# Reshaping an antibody interface against a DUF1033 protein

The target was a DUF1033 domain-containing protein from Bacillales.

Target sequence: MYTIIYMKADYEPWWKFEGWEAFIQTNETFETEEQFESALQTKLQHFRLTYDNEETKEGGFWAFWSEDESVFCEACDDDVQIYHGIIALKSEK

Starting antibody Fv, numbered sequentially along each chain: VH: EVQLVQSGAEVKKPGSSVKVSCKASGYTFTRYSMHWVRQAPGQGLEWIGEILVRKGGTKYNQKFKDRATLTVDKSTSTAYMELSSLRSEDTAVYYCARSNYGSKYVYLDVWGQGTLVTVSS VL: DIQMTQSPSSVSASVGDRVTITCKASQSIYNYLAWYQQKPGKSPKLLIYKAGTLASGVPSRFSDSGSGTDFTLTISSLQPEDFATYFCQQDYESPWTFGGGTKVEIK

Computed backbone of the complex, before any changes:
Amino acid sequence: MYTIIYMKADYEPWWKFEGWEAFIQTNETFETEEQFESALQTKLQHFRLTYDNEETKEGGFWAFWSEDESVFCEACDDDVQIYHGIIALKSEK
Amino acid sequence: EVQLVQSGAEVKKPGSSVKVSCKASGYTFTRYSMHWVRQAPGQGLEWIGEILVRKGGTKYNQKFKDRATLTVDKSTSTAYMELSSLRSEDTAVYYCARSNYGSKYVYLDVWGQGTLVTVSS
Amino acid sequence: DIQMTQSPSSVSASVGDRVTITCKASQSIYNYLAWYQQKPGKSPKLLIYKAGTLASGVPSRFSDSGSGTDFTLTISSLQPEDFATYFCQQDYESPWTFGGGTKVEIK
């Protein structure tokens, strides 16, 4: 089973702090690797056109952001960066 | 100067709890995560967990998840680690250490001086 | 959990010797490795992070190498202040795990 997760949080997707599942925006599953790879590349291409910055981590993680997408964090007394995270999972059947 | 100063040594009985403090100074406390690592006498280092200071997001080593609680007080720039249901094997030096959570790497660049917790009957 | 196996557990060496310490991960950690130095009675001190970046103030006689599962820390010419215990740490996947340590002792 192959899965693509999109999450929106104030940290990159590879951190997965407790409760991170609440930030999931979409969770898409695919039966074949071909469908999964096609969907993943399409989503990554769209995000690369939409956001200014990208960082990756091995194991199927991408973070996208634009510096002007911030939200004021009253608890921090500062703005925090919003990240659009993509997680690609290949689970063995 | 960046410093982490921990509370003093503690002697505890089995079954009790301990709360160790770690006061940060010399940097923007909310821009880092705080980690807790312990070292039993003559042993290696064992990661307990971390807390993302700005919003309290936590991550625990599963070994400690039911007994460890990490918190912060932003108004005093102080992190806390509470360990409950203490056993003799919990005797160790407990360290706080910071890392920058805005990187994909985890390296502990500043450490507290350590707090010895002794659990004995 | 990713297990980190360090060897040797101790080494006796003289000032001026080349010392190598190995660290082996139970699975690939790519280049996600850091090294720490700890002197008796003191906190650990960061030496190397991101598999090759020296921490501030760390002399150039310290270096590391490796990727995947096998890593080494090298001290090219041992100095008196280098007698300590050294730990590796993987930072690929939590829980962040440490090697068992290698004590470098005076011969």
């Amino acid at each position: 089973m192959y899965t693509i997760i999109y999450m929106k949080a104030d940290y990159e997707p590879w951190w997965k702090f407790e409760g991170w599942e609440a930030f999931i925006q979409t969770n898409e599953t695919f039966e074949t690797e071909e469908q999964f790879e096609s969907a993943l590349q399409t989503k990554l291409q769209h995000f690369r056109l939409t956001y200014d910055n990208e960082e990756t981590k091995e194991g199927g993680f991408w973070a996208f952001w634009s510096e002007d997408e911030s939200v004021f964090c009253e608890a921090c007394d500062d703005d925090v960066q919003i990240y659009h995270g993509i997680i690609a999972l290949k689970s063995e059947k | 100067e960046v410093q982490l100063v921990q509370s003093g040594a503690e002697v505890k009985k089995p079954g009790s709890s301990v709360k160790v403090s770690c006061k940060a100074s010399g940097y923007t406390f909310t821009r880092y995560s705080m980690h807790w690592v312990r070292q039993a006498p003559g042993q290696g280092l064992e990661w307990i967990g971390e807390i993302l200071v700005r919003k309290g997001g936590t991550k625990y080593n599963q070994k400690f998840k039911d007994r460890a609680t990490l918190t912060v007080d932003k108004s005093t720039s102080t992190a806390y680690m509470e360990l409950s249901s203490l056993r003799s094997e919990d005797t160790a030096v407990y360290y706080c250490a910071r890392s920058n959570y805005g990187s994909k790497y985890v390296y502990l660049d500043v450490w507290g001086q350590g707090t010895l917790v002794t659990v004995s009957s | 959990d990713i297990q980190m196996t360090q060897s040797p557990s101790s080494v006796s060496a003289s000032v001026g010797d080349r010392v190598t310490i190995t660290c082996k991960a139970s699975q690939s950690i790519y280049n996600y490795l850091a090294w720490y130095q700890q002197k008796p009675g003191k906190s650990p001190k960061l030496l190397i992070y991101k598999a090759g970046t020296l921490a501030s103030g760390v002399p150039s006689r310290f270096s590391d190498s490796g990727s995947g599962t096998d890593f080494t820390l090298t001290i090219s010419s041992l100095q008196p202040e280098d007698f300590a215990t050294y730990f590796c740490q993987q930072d690929y996947e939590s829980p962040w795990t440490f090697g068992g340590g290698t004590k470098v002792e005076i011969k």

All structures and outcomes described here were computed, and none was measured in an experiment.

## CDR-L3 and CDR-H2

The first trial, VL Y92D, was predicted to bind more weakly than the starting design, which remained the running best. The tyrosine had rested against target K57 and E58 and hydrogen-bonded to the E58 backbone. Aspartate kept only the bond from its own backbone to K57. Lost packing may have mattered, as may placing a negative charge near the acidic E58.

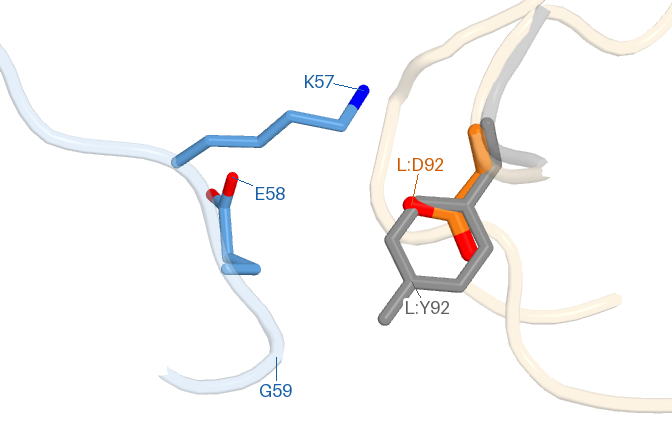
VL Y92D beside target K57, E58 and G59, with the old side chain in gray, the new one in orange and target residues in blue. Here and below, any dashes link polar atoms that lie close in one sampled model; the description keeps to bonds found in a majority of the models.

VH R54F ranked about the same as the start and was not kept. Phenylalanine preserved the packing against target C76 and V80 but gave up arginine's salt bridge to target D10 and its hydrogen bond to the D10 backbone. VH K55 picked up a bond to that backbone, perhaps offsetting the loss.

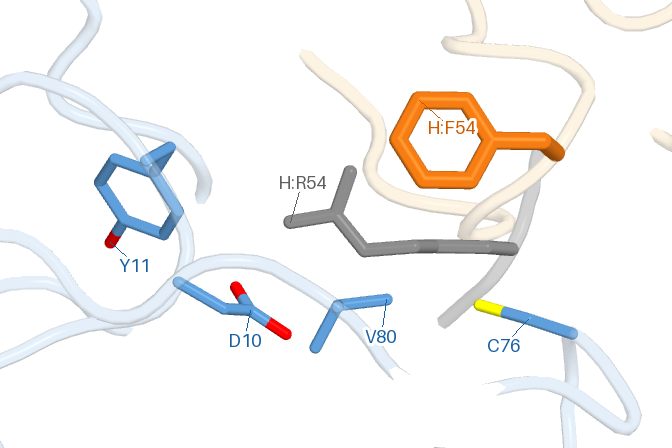
VH R54F with target D10, Y11, C76 and V80.

## Around target K57 and E58

The combination VH T58V/K104Y with VL Y32K was a far poorer predicted binder. Originally, VH T58 had hydrogen-bonded to target E18, VH K104 had formed a salt bridge with target E55, and VL Y32 had lain against target K57 and E58. The variant could not be placed reliably on the target, so its contacts were unknown, and no single substitution could be blamed.

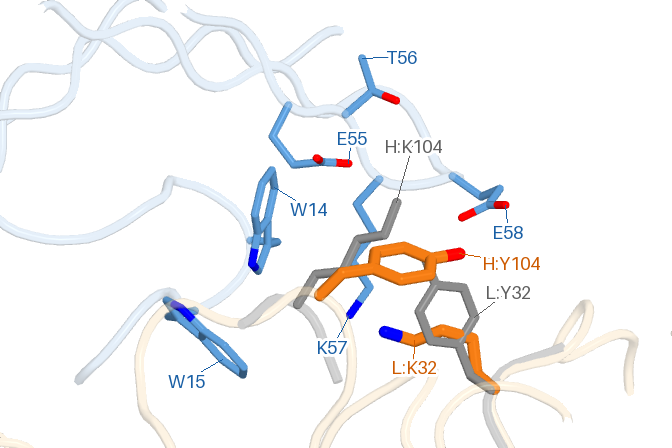
VH K104Y and VL Y32K laid onto the earlier design's pose, near target W14, W15 and E55 through E58.

VL Y30F left predicted affinity essentially unchanged and was not adopted. Either ring leaned on target E58, suggesting that the tyrosine hydroxyl added little here.

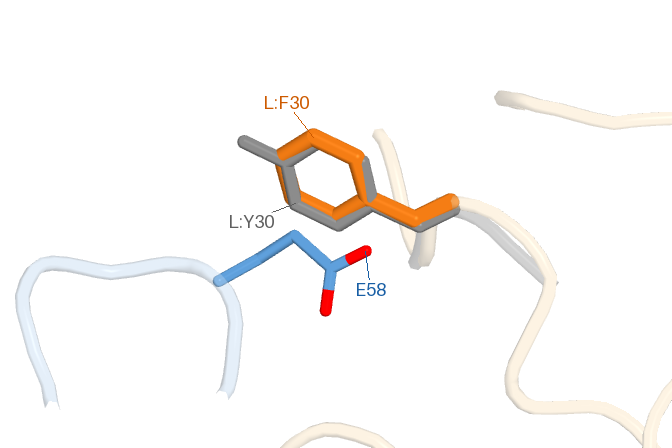
VL Y30F next to target E58.

Two residues along, VL Y32L was expected to reduce affinity sharply. Tyrosine had both covered target K57 and E58 and hydrogen-bonded to E58, whereas the leucine variant yielded no trustworthy binding geometry. A flat ring can lie along the carbon stems of lysine and glutamate, and a branched hydrophobic side chain was apparently a poor replacement.

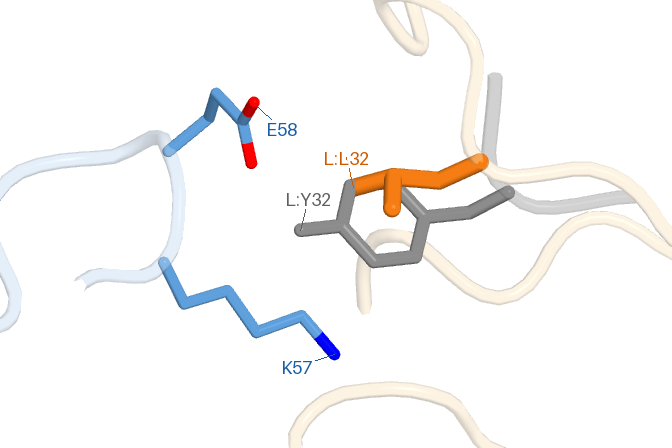
VL Y32L with target K57 and E58.

## CDR-H2 near target D10, and the CDR3 loops

VH K55S was predicted to bind more tightly and became the running best. Lysine had touched target D10 and formed a salt bridge with it, while serine made no lasting contact with the target. Nearby, VH K59 gained packing against target F17. The contacts did not fully explain the gain, though the smaller residue may have let the loop settle more comfortably.

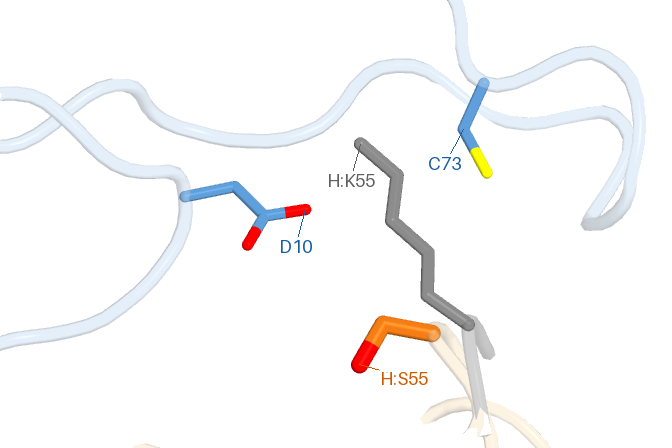
VH K55S with target D10 and C73.

On that background, VH G57H with VL Y92L/W96Y greatly improved the modelled interface, and all three substitutions were carried forward. Glycine had only grazed target F17, but histidine hydrogen-bonded to target D10 and nestled against D10, Y11 and F17. Its polar aromatic ring plausibly suited this mix of an acid and two aromatics. VL L92 retained only the backbone bond to target K57, and VL position 96 stayed at the fringe of target W15.

Contacts also shifted elsewhere. VH K59 and K74 gained hydrogen bonds to the backbones of target K16 and A75, respectively, and the VH Y60 backbone bonded to target E18. Meanwhile, VH T30 lost its packing against target C76, VH R31 its salt bridge to target D78, and VH R54 its bond to the target D10 backbone. The histidine offered the most visible explanation, but this trial did not isolate it.

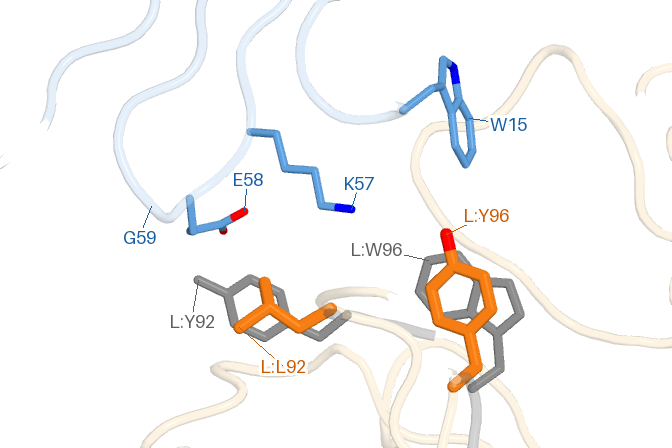
VL Y92L/W96Y with target W15, K57, E58 and G59.

VH S103T ranked level with the new running best and was set aside. Serine and threonine both merely brushed target W15, so the added methyl group seemed to have little to engage.

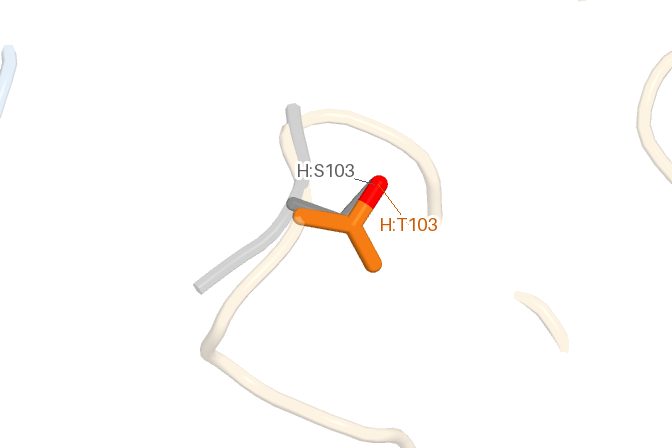
VH S103T, with no target residue close enough to be drawn.

## CDR-L1 and the loops around the site

With VL Y32I, the modelled interface deteriorated badly. Isoleucine still touched target E58 but lost the hydrogen bond to it and the packing against target K57. VH K104 also shifted its packing from target K57 to E55, and VH K59 switched its hydrogen bond from the backbone of target K16 to that of W15. A new bond from VH Y105 to target E58 evidently did not compensate.

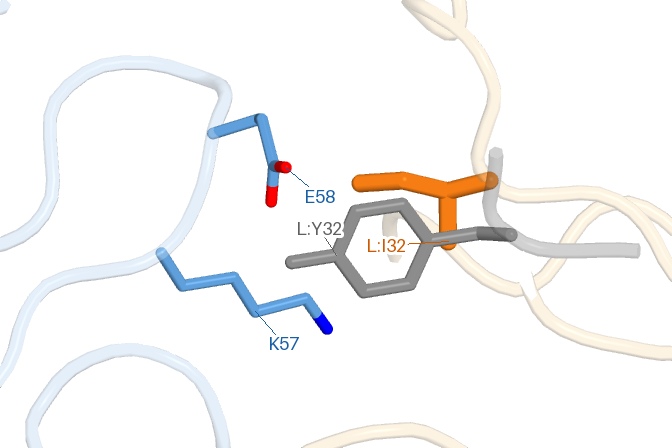
VL Y32I beside target K57 and E58.

VH H57K/T58I/K104A ranked far worse than the running best. The new lysine formed a salt bridge with target D10 and still lay against Y11 and F17. VH I58, however, lacked threonine's backbone pairing with target E18, and VH Y60 lost its bond to E18 too. VH A104 packed against target W14, E55 and K57 and made backbone hydrogen bonds, but could not replace the salt bridge to E55. Losing the hold on either target glutamate could have hurt, although the three effects were inseparable.

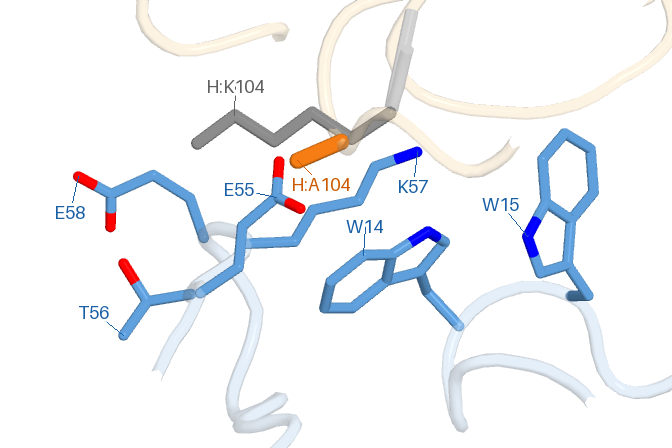
VH K104A among target W14, W15 and E55 through E58.

VL Y32T was predicted to bind more weakly. Like isoleucine, threonine kept only the packing against target E58, and this time the VL L92 backbone also lost its bond to target K57. VH K104 gained a backbone bond to that same lysine. The result again pointed to the value of a ring, though the contacts did not clearly explain why threonine cost less than isoleucine.

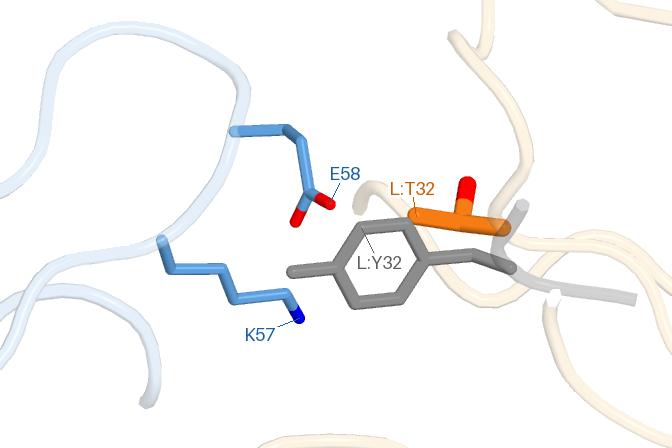
VL Y32T with target K57 and E58.

VL L92N made no appreciable difference to predicted binding, so leucine stayed. Asparagine preserved the backbone bond to target K57 and added a side-chain bond to it. Because a hydrophobic and a neutral polar residue performed alike, the earlier aspartate result may have reflected charge more than size, although it came from a different background.

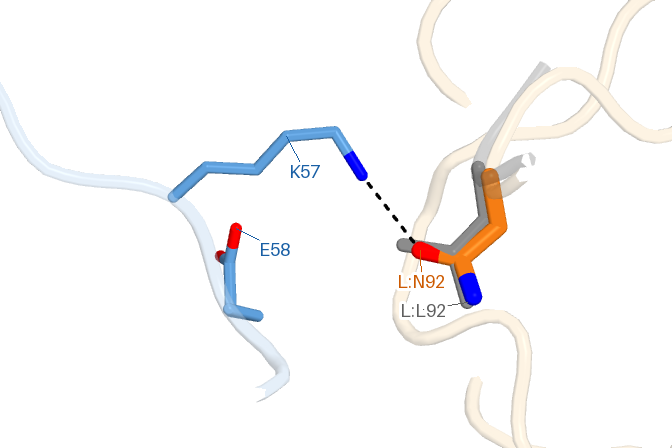
VL L92N near target K57 and E58.

## CDR-H2 together with VL position 32

VH E50A/Y105T with VL Y32W was a poorer predicted binder. Alanine gave up the contact that VH E50 had made with target F17, while VH position 105 remained marginal to target W15. Tryptophan reproduced tyrosine's packing against target K57 and E58 and its hydrogen bond to E58. The lost F17 contact was therefore a plausible cause, but a cost from the other substitutions could not be excluded.

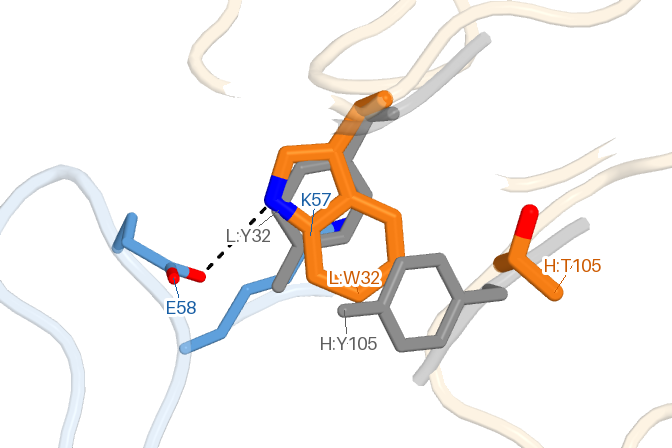
VL Y32W and VH Y105T with target K57 and E58.

VH R54I/T58I with VL Y32F ranked on a par with the running best and did not replace it. VH I54 still touched target C76 but lost arginine's contacts with target V80, D78 and the D79 backbone. VH I58 kept its backbone pairing with target E18, so isoleucine did not inevitably break that link. VL F32 covered target K57 and E58 without a hydrogen bond, and VH K104 gained a salt bridge to E58. Allowing for that possible compensation, the ring at VL position 32 appeared more important than its hydroxyl.

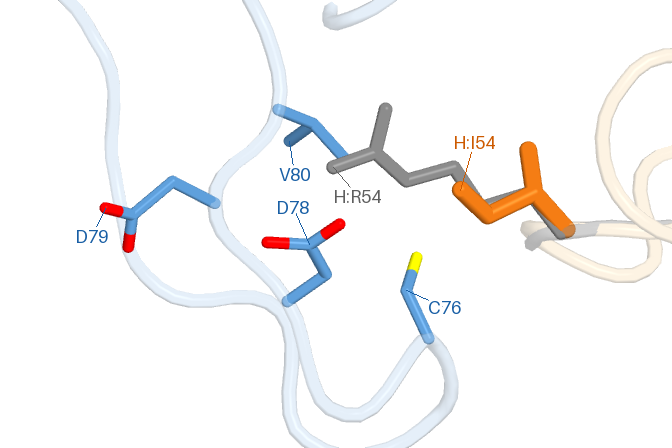
VH R54I with target C76, D78, D79 and V80.

VH L52N with VL Y32A/D91S was expected to reduce affinity greatly. VH L52 had rested on target F17 and VL Y32 on target K57 and E58, while VL D91 had scarcely reached K57. No dependable complex emerged for the variant. Removal of the ring fitted the earlier losses at VL position 32, but a polar asparagine beside target F17 or the change at VL position 91 could also have contributed.

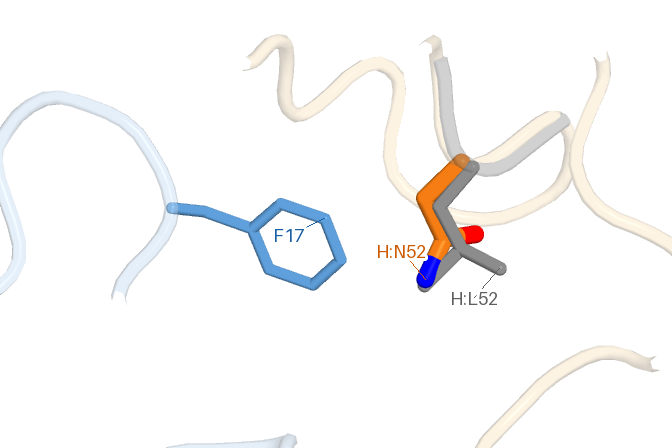
VH L52N laid onto the earlier design's pose, beside target F17.

## What this target wants from a binder

The best design overall carried VH K55S/G57H and VL Y92L/W96Y. It was predicted to bind far more tightly than the start, with a confidently modelled interface.

Final sequence: VH: EVQLVQSGAEVKKPGSSVKVSCKASGYTFTRYSMHWVRQAPGQGLEWIGEILVRSGHTKYNQKFKDRATLTVDKSTSTAYMELSSLRSEDTAVYYCARSNYGSKYVYLDVWGQGTLVTVSS VL: DIQMTQSPSSVSASVGDRVTITCKASQSIYNYLAWYQQKPGKSPKLLIYKAGTLASGVPSRFSDSGSGTDFTLTISSLQPEDFATYFCQQDLESPYTFGGGTKVEIK

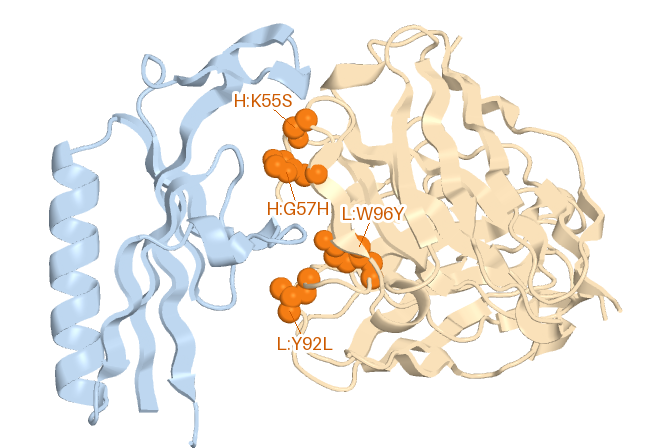
The whole final complex, with the target in pale blue, the binder in pale orange and side chains that differ from the start as orange spheres.

The predictions most clearly favored an aromatic ring at VL position 32, against target K57 and E58. Tyrosine was the best-supported choice, and phenylalanine was tolerated in one combination. They also favored serine over lysine at VH position 55, despite the lost salt bridge.

Less directly, the combined trials supported VH H57 against target D10, Y11 and F17, with VH E50 and L52 also covering F17. They likewise pointed to backbone bonds from VH positions 58 and 60 to target E18, and to a long, positive side chain at VH position 104 reaching target E55. VH Y101 and V106 supplied hydrophobic contact with target W15 but were never varied.

The models allowed more freedom elsewhere: arginine or a sizeable hydrophobic residue at VH position 54, serine or threonine at VH position 103, tyrosine or phenylalanine at VL position 30, and leucine or asparagine at VL position 92. They argued against aspartate at VL position 92, against combinations that stripped contacts from target F17, E18 or E55, and above all against a non-aromatic residue at VL position 32.